A phenylalanine on a surface loop, flanked by proline and serine, is the landmark of this site on a glutathione S-transferase-related transmembrane protein from Bacillales. Nearby leucine and methionine side chains offer more nonpolar surface.

The target sequence, possibly one domain of the protein, is: MGNNLNQSFEITRVFNSPRELVFKAWTELEHFAKWWGPKGSTLEVVKMDAQSGGTLLGFQTSPDGNLVMWRKFEYQEVVDPEKVTYIQSFSDEQGNTIRAPFSTSWPLEILNIITFEDSKGKTVLKLKGYPMNASAEEQESYNGMAPKLQQDLEETFDKLADYLVFLS

The starting design, a 69-residue minibinder, is: MSAEEIVELATREAIEVALALNGSEDELVKPFAYALWFFDLSEEVVEEGRRRLEDVRRRFRRELRRRRR

Predicted starting complex, target first:
């Protein structure tokens, strides 16, 4: 029975860009779709309304074209230029929440909290992930995936860093 | 993670998904492919997964029998 907040995932990355630009890259469809996802993967964004109560619906396709994973973000709090919060889940094509196609124990919904702090013209980005309403098994599954999440996010943030150079 | 470690993890997850679906061995292939994609879909991992597929099917059959008891 530990503190639930002590079981969250966290990663920090410094970007050599003003936080207004980094925030724009996270909240505008034309930007977000260009960089989000680990190396070799991109998200096709069907709709995106990055404000409180808004939704993102999109999908990723496997390299051989045979598999599709739909994703949904339900934006909770979006404070320009300092904070984006959303609940992420896998979904069907209509945006109905479904379980991950690869696991019975992956949490159904994960809260992501992203903050953007100005540091002398650069951005300190922190991302926290919290399984929501998770069973003990789901929490354990999430905690066990921390190294994979770290690797995926480092790759994703490398793509964001490259994209920010392109925009600047 | 090595390709062997990734394939072992994908095997365990796919078996659990297939069991939850009350599926046949045919219901095993898709969750296995999704798991490999989720973890790492490099050529090395895909080839290792192909080499281990019959073992994955055998493990699924064993787990199915065990849970029916």
């Amino acid at each position: 029975m530990g503190n639930n907040l002590n079981q969250s995932f966290e990663i920090t990355r410094v970007f050599n860009s003003p936080r207004e630009l980094v925030f724009k890259a996270w909240t505008e469809l034309e930007h977000f779709a260009k960089w989000w996802g680990p190396k070799g993967s991109t998200l096709e964004v069907v709709k995106m309304d990055a404000q409180s109560g808004g939704t993102l619906l999109g999908f990723q396709t496997s390299p051989d074209g045979n598999l599709v994973m739909w994703r949904k973000f339900e934006y909770q709090e979006v404070v320009d230029p300092e904070k984006v919060t959303y609940i992420q889940s896998f979904s069907d094509e209509q945006g109905n929440t479904i379980r991950a196609p690869f696991s019975t124990s992956w949490p159904l919904e994960i809260l992501n909290i992203i903050t953007f702090e100005d540091s002398k013209g650069k951005t300190v980005l922190k991302l926290k992930g919290y399984p929501m309403n998770a069973s003990a098994e789901e929490q354990e599954s999430y905690n066990g995936m921390a190294p994979k999440l770290q690797q995926d996010l480092e790759e994703t943030f490398d793509k964001l860093a490259d994209y920010l150079v392109f925009l600047s | 993670m090595s390709a062997e470690e990734i394939v072992e993890l994908a095997t365990r997850e796919a078996i659990e998904v297939a069991l939850a679906l009350n599926g046949s061995e045919d219901e095993l292939v898709k969750p296995f492919a999704y798991a490999l994609w989720f973890f790492d879909l490099s050529e090395e991992v895909v080839e290792e997964g192909r080499r281990r597929l019959e073992d994955v099917r055998r493990r699924f059959r064993r787990e199915l029998r065990r849970r029916r008891r």

Nothing here is measured; all structures and outcomes are computed predictions.

The landmark, target Phe102, meets binder Val17 from helix 1 and binder Tyr34 and Phe38 from helix 2. Beside it, binder Glu13 hydrogen-bonds to target Ser103. The binder's Lys30, Tyr34 and Trp37 gather around target Leu67, while its Phe39 lies against target Met145 and its Leu41 against target Pro63. Every mutation is in the binder, and each variant is built on and compared with the running best, initially the starting design.

The variant E13S/Y34K/F38L/F39L underperforms by a wide margin in silico. It cannot be placed reliably on the target, so its contacts are unknown. It gives up the glutamate that bonds to target Ser103 and the aromatic rings that cover target Leu67, Met69, Phe102 and Met145. Lost packing is a plausible cause, though no single mutation can be blamed.

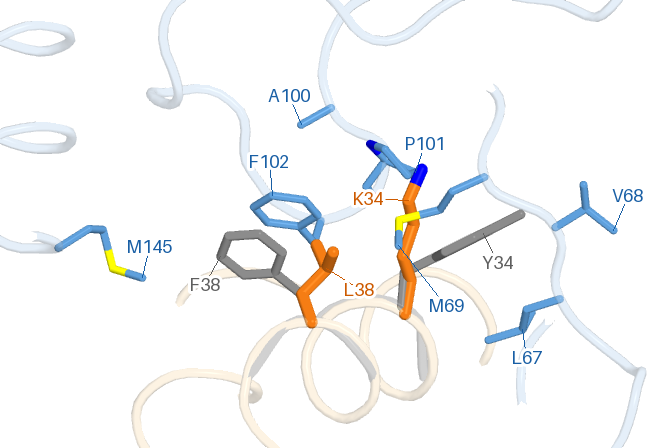
Y34K and F38L are laid onto the earlier design's pose near target Leu67, Met69, Phe102 and Met145, with old side chains gray, new ones orange and target residues blue. Only one of the repeated predictions is pictured each time, with dashes for its possible hydrogen bonds; the discussion ignores those that don't recur across predictions.

E13W/A20I/Y34E/F38E is expected to reduce affinity greatly, and no dependable pose emerges. Helix 1 gains bulk beside target Ser103 and Thr104, while carboxylates replace the rings of binder Tyr34 and Phe38. Burying charge against nonpolar side chains is generally costly, which may be part of the penalty.

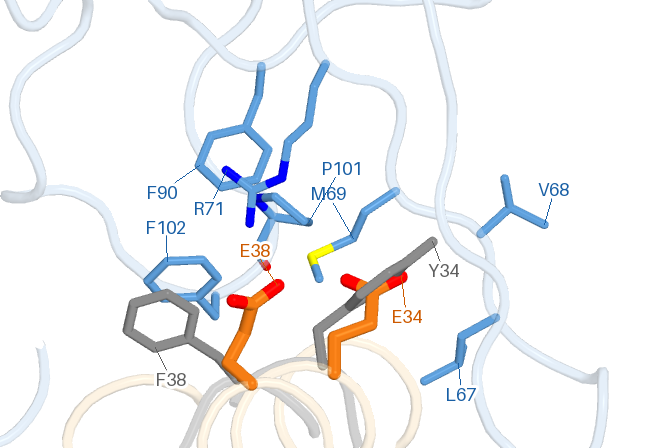
Y34E and F38E are laid onto the earlier design's pose beside target Leu67, Met69, Arg71 and Phe102.

With E13D/A20G/A33S/L41K, the design falls far behind in silico. Its placement is uncertain even though the aromatic residues remain. Aspartate may be too short to reach target Ser103, glycine and serine favor helices less than alanine does, and lysine puts a charge where leucine meets target Pro63. Any of these could contribute.

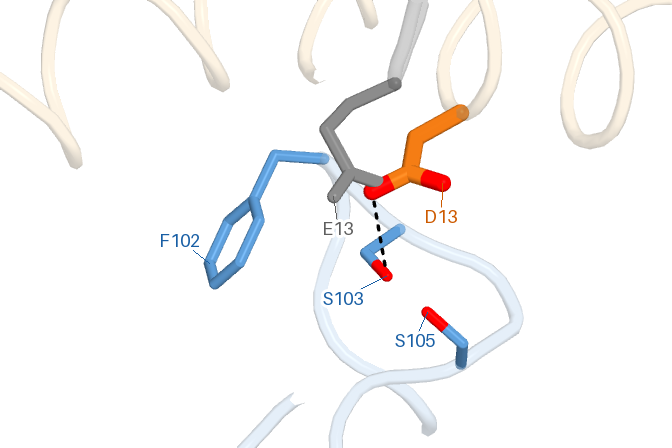
E13D is shown with target Phe102, Ser103 and Ser105.

E16I/V17L/P31I/Y34H underperforms the starting design in silico. Binder Ile16 stays at the margin, Leu17 keeps valine's partners, and Ile31 gains packing against target Phe102. The visible loss is at position 34, where histidine still meets target Leu67, Met69 and Pro101 but gives up Phe102 and Val68, including the hydrogen bond to the Val68 backbone. Its shorter reach is a reasonable suspect, although the mutation is not tested alone.

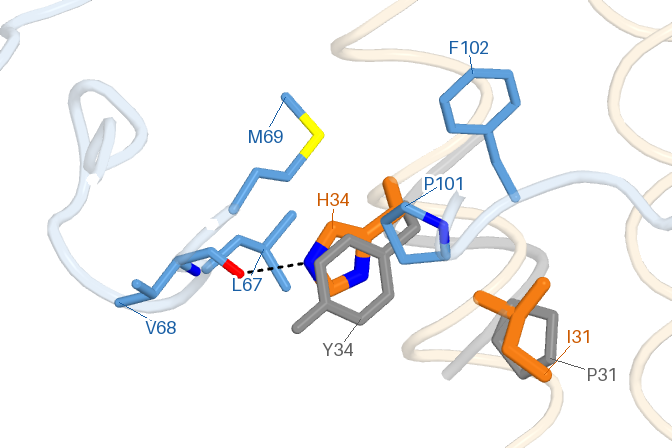
Y34H and P31I appear with target Leu67, Val68, Met69, Pro101 and Phe102.

The combination N22G/D26E/F39L/L41G is expected to enhance affinity and becomes the running best, with all four mutations carried forward. On helix 2, binder Leu39 keeps the contact with target Met145 and also lies against Lys148, so a ring seems unnecessary there. In the following loop, Gly41 gives up most of the contact with target Pro63. Binder positions 22 and 26 have no lasting target contact before or after. The gain could come from leucine's fit or from glycines easing the loops, but these effects cannot be separated.

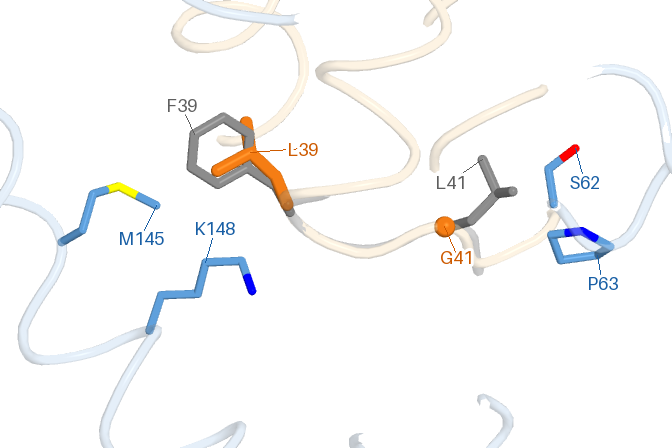
F39L and L41G are drawn beside target Ser62, Pro63, Met145 and Lys148.

L21A leaves predicted affinity about the same and is not kept. Neither side chain at this helix 1 position steadily engages the target, which is consistent with the shortening making little difference.

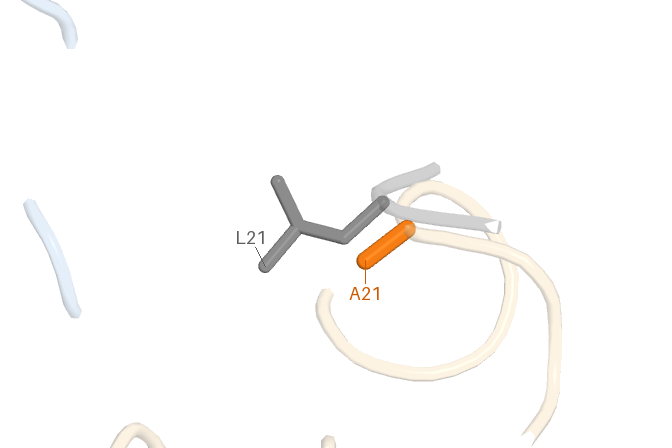
L21A is shown with no target residue close enough to be drawn.

For E13H/E16K/Y34Q/F38I, the prediction is a steep loss of affinity. No trustworthy pose is available to interpret. In the running best, binder Glu13 bonds to target Ser103, and the rings of Tyr34 and Phe38 share target Phe102. Replacing all three, while reversing the charge at position 16, probably disturbs both polar and nonpolar recognition of that loop.

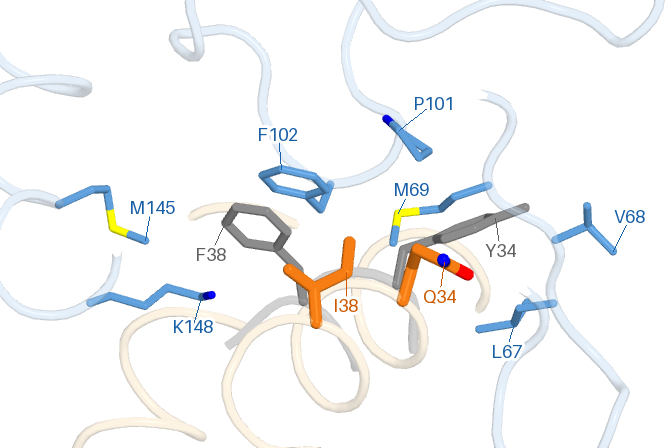
Y34Q and F38I are laid onto the earlier design's pose among target Val68, Phe102, Met145 and Lys148.

W37Y, on helix 2, strongly underperforms the running best in silico. The tryptophan spreads across target Gln60, Thr61, Ser62, Leu67, Val68 and Met69. Tyrosine keeps Ser62 and Met69, adds Pro63 and hydrogen-bonds to the Thr61 backbone, but leaves Gln60, Leu67 and Val68. The new bond apparently cannot repay the loss of the broad indole surface.

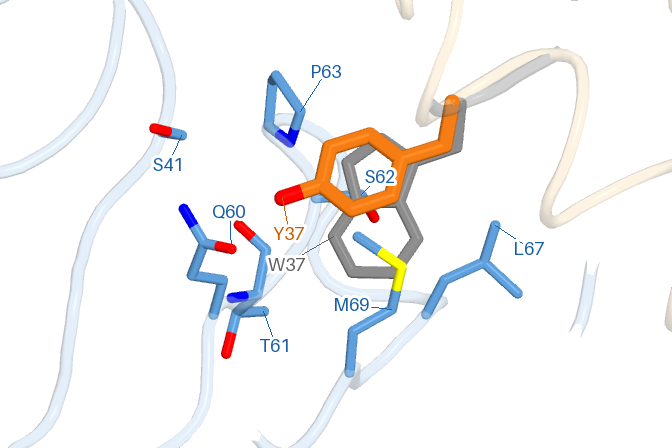
W37Y is shown with target Gln60, Thr61, Ser62, Pro63, Leu67 and Met69.

At the same position, W37M is expected to reduce affinity sharply. Methionine reaches all of tryptophan's partners except target Val68. Meanwhile, binder Phe38 picks up target Phe90, and the backbone hydrogen bond to target Lys148 passes from Phe38 to Leu39. These modest changes hardly explain so large a loss; perhaps a thin, flexible chain touches the same residues without filling the space as a rigid ring does.

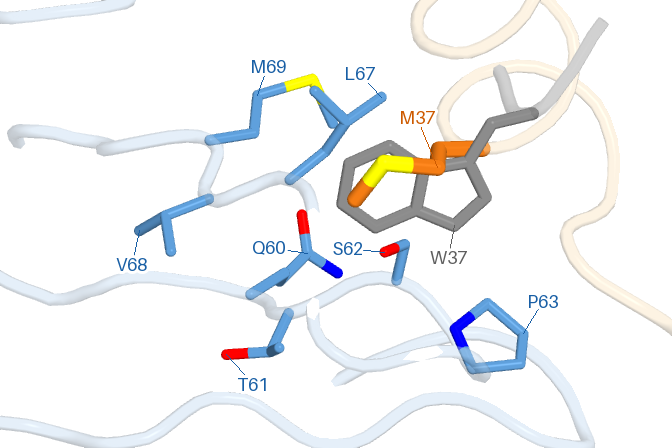
W37M appears against target Gln60, Thr61, Ser62, Leu67, Val68 and Met69.

A33G performs on a par with the running best in silico, so alanine stays. Removing this helix 2 methyl group loosens the contact with target Leu67, which suggests that the contact contributes little.

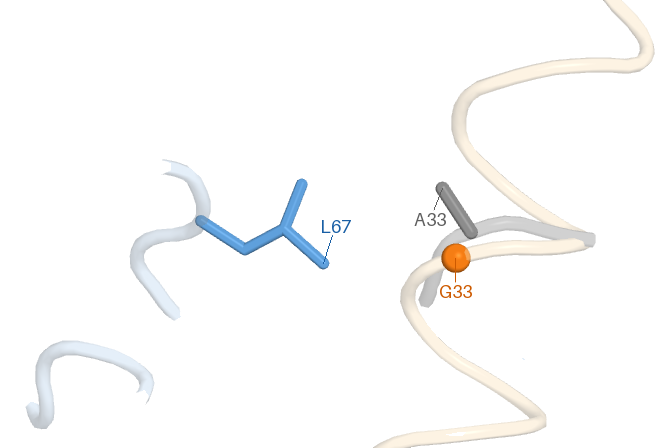
A33G is drawn next to target Leu67.

W37I brings a large drop in predicted affinity. Of tryptophan's partners, the short, branched isoleucine retains only target Ser62 and Met69. Binder Phe38 trades target Met145 for Phe90 and loses its backbone bond to Lys148, while binder Met1 and Ala35 gain contact with target Lys148 and Phe102, respectively. The binder seems to shift, and hydrophobicity alone appears insufficient at position 37.

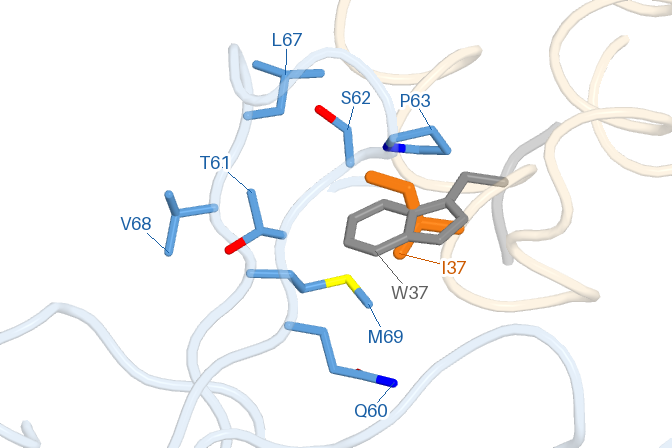
W37I is shown among target Gln60, Ser62, Leu67, Val68 and Met69.

The variant E13M/E16R/V17A/A35N underperforms severely in silico, and its position on the target is unresolved. Methionine cannot reproduce glutamate's hydrogen bond to target Ser103, and alanine offers Phe102 less surface than valine. The other mutations alter glancing contacts with target Thr104 and Phe102. A weakened hold on this loop is a plausible joint effect.

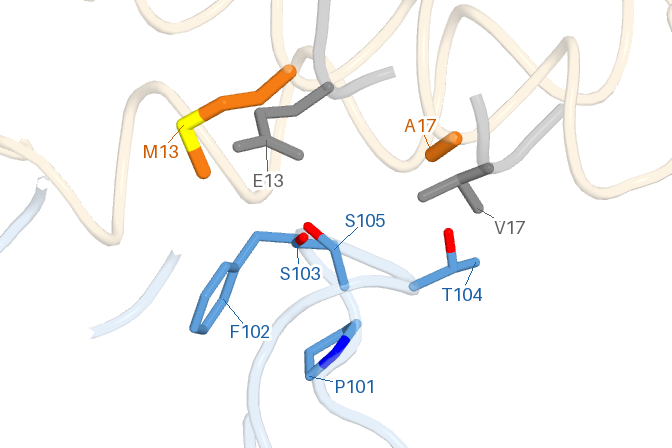
E13M and V17A are drawn along the target loop from Pro101 to Ser105.

P31A outperforms the running best in silico and is carried forward. Both proline and alanine only graze target Pro101 and Phe102, so the contacts do not explain the gain. The cause may lie within binder helix 2: proline lacks an amide hydrogen and constrains the backbone, whereas alanine fits readily into a helix and may help it present Tyr34, Trp37 and Phe38.

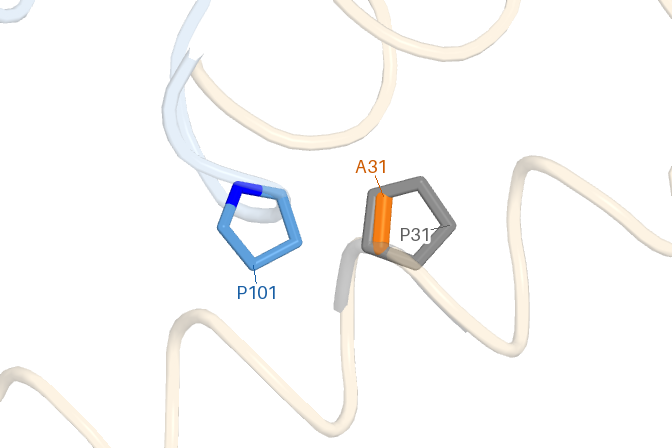
P31A is shown beside target Pro101.

V17T is expected to reduce affinity. On helix 1, valine rests against target Phe102 and Ser103. Threonine has nearly the same shape but exchanges a methyl for a hydroxyl, and a hydrogen bond to the Ser103 backbone replaces the packing. Nonpolar contact appears to be worth more here, perhaps because the hydroxyl must shed water to form its bond.

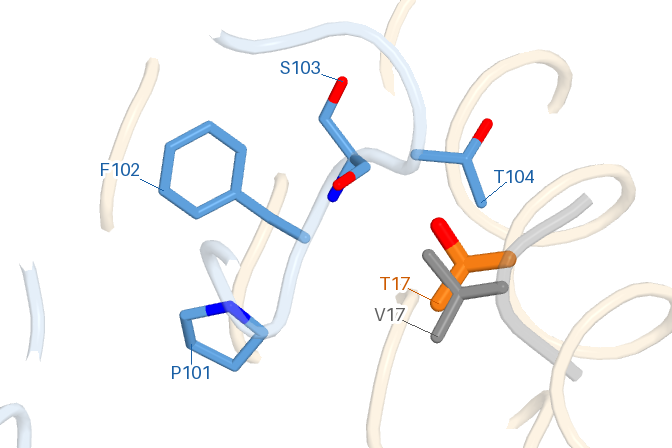
V17T appears with target Pro101, Phe102, Ser103 and Thr104.

E13Q/K30F/A33K/L39I underperforms in silico. Binder Gln13 loses the hydrogen bond to target Ser103, and Ile39 only brushes target Met145, where leucine packs. Binder Lys33 remains peripheral. Phe30 reaches target Leu67, which Lys30 no longer steadily contacts in the running best, and binder Phe38 adds target Trp106. The added packing seems not to offset the losses, though their individual costs are unknown.

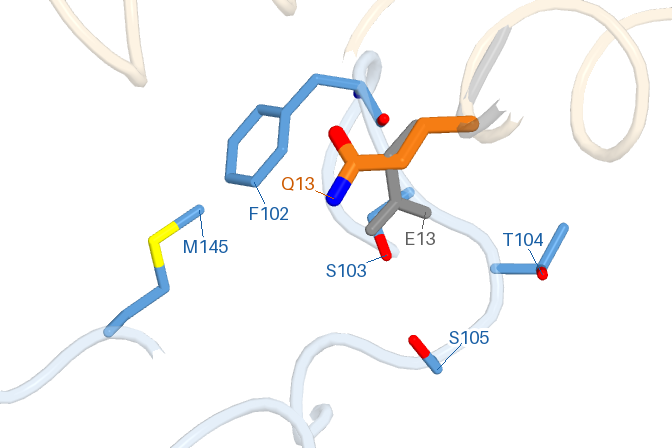
E13Q is drawn with target Phe102, Ser103, Thr104, Ser105 and Met145.

With D55E, predicted affinity is essentially unchanged, and the running best stands. The mutation preserves the charge at a helix 3 position that makes no persistent target contact in either form.

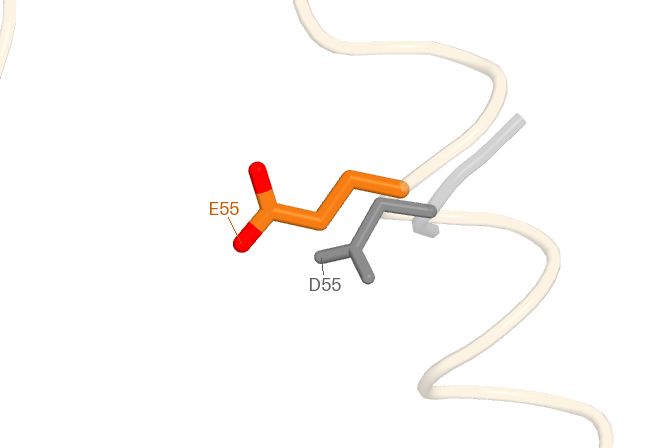
D55E is shown without target residues, none being near enough to draw.

E16L/V17I/A33G/F38A lowers the expected affinity. Binder positions 16 and 33 stay marginal, and Ile17 keeps valine's contacts. Ala38 still meets target Phe102 but loses both the packing and the backbone hydrogen bond with target Lys148. Elsewhere, binder Trp37 exchanges target Val68 for Pro63, and Glu13 adds packing against target Ser103. Removing the ring at position 38 may let helix 2 settle differently, but the other mutations could share responsibility.

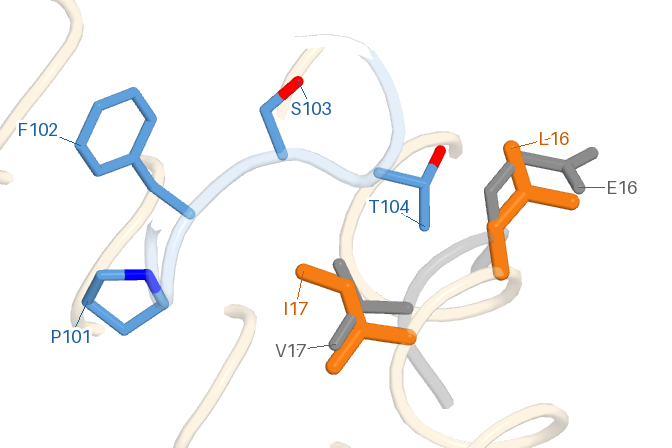
V17I and E16L appear beside target Pro101, Phe102, Ser103 and Thr104.

A31W underperforms heavily in silico. Tryptophan lies against target Pro101, which alanine merely skims, so the contacts alone do not account for the loss. The large ring may crowd this edge of the interface and hinder the seating of helix 2.

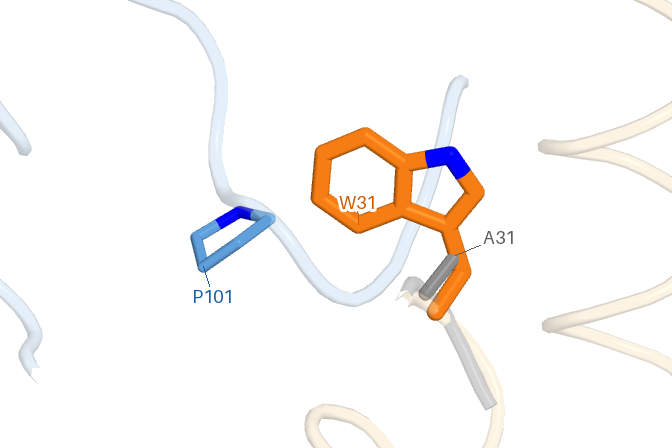
A31W is drawn next to target Pro101.

E13I is expected to reduce affinity greatly. Isoleucine trades the hydrogen bond to target Ser103 for packing against Phe102. At the same time, binder Val17 and Tyr34 both lose Phe102, and Tyr34 also loses its packing against target Val68, although binder Ala33 gains target Leu67. This isolated mutation suggests that glutamate helps keep the target loop aligned with the binder's nonpolar residues.

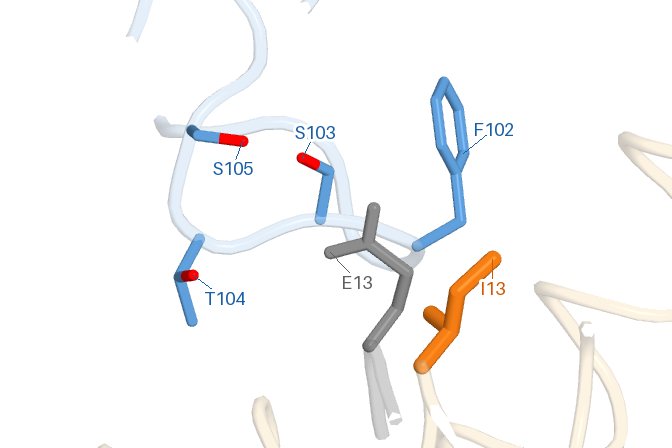
E13I is shown with target Phe102, Ser103, Thr104 and Ser105.

The best design overall carries N22G/D26E/P31A/F39L/L41G. It far outperforms the starting design in silico, and its interface is predicted with confidence.

Its sequence is: MSAEEIVELATREAIEVALALGGSEEELVKAFAYALWFLDGSEEVVEEGRRRLEDVRRRFRRELRRRRR

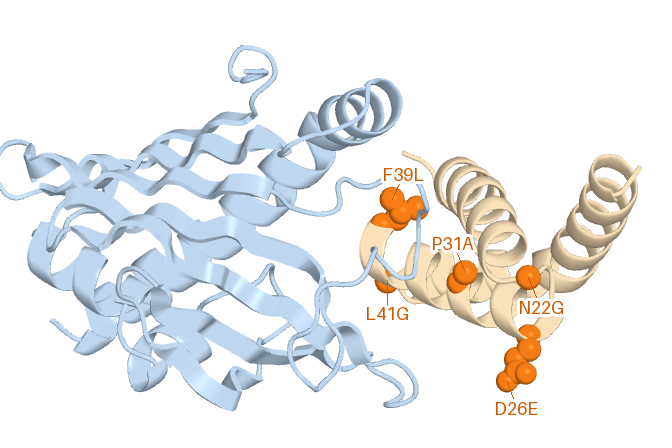
The whole final complex is shown with the target pale blue, the binder pale orange and the side chains that differ from the start as orange spheres.

For this target, the predictions favor an aromatic face on binder helix 2. Position 37 calls for tryptophan, spanning target Gln60 to Ser62 and Leu67 to Met69; tyrosine, methionine and isoleucine each fall far short. Binder Tyr34 links that patch to target Pro101 and Phe102 and bonds to the Val68 backbone, while binder Phe38 bridges target Phe102 and Lys148. Every variant replacing either ring underperforms, though always alongside other mutations. Leucine at position 39 serves to cover target Met145.

On helix 1, the predictions favor glutamate at position 13 to bond with target Ser103, and a nonpolar side chain such as valine at 17 against target Phe102. At the edge of the interface, alanine is preferred to proline or tryptophan at binder position 31. The loop glycines at 22 and 41 and the glutamate at 26 are supported only as a group with Leu39, and positions 21, 33 and 55 tolerate the single mutations tried. The changes to avoid are shrinking or charging the aromatic face, adding bulk at 31, and swapping the roles on helix 1 by making position 13 nonpolar or position 17 polar.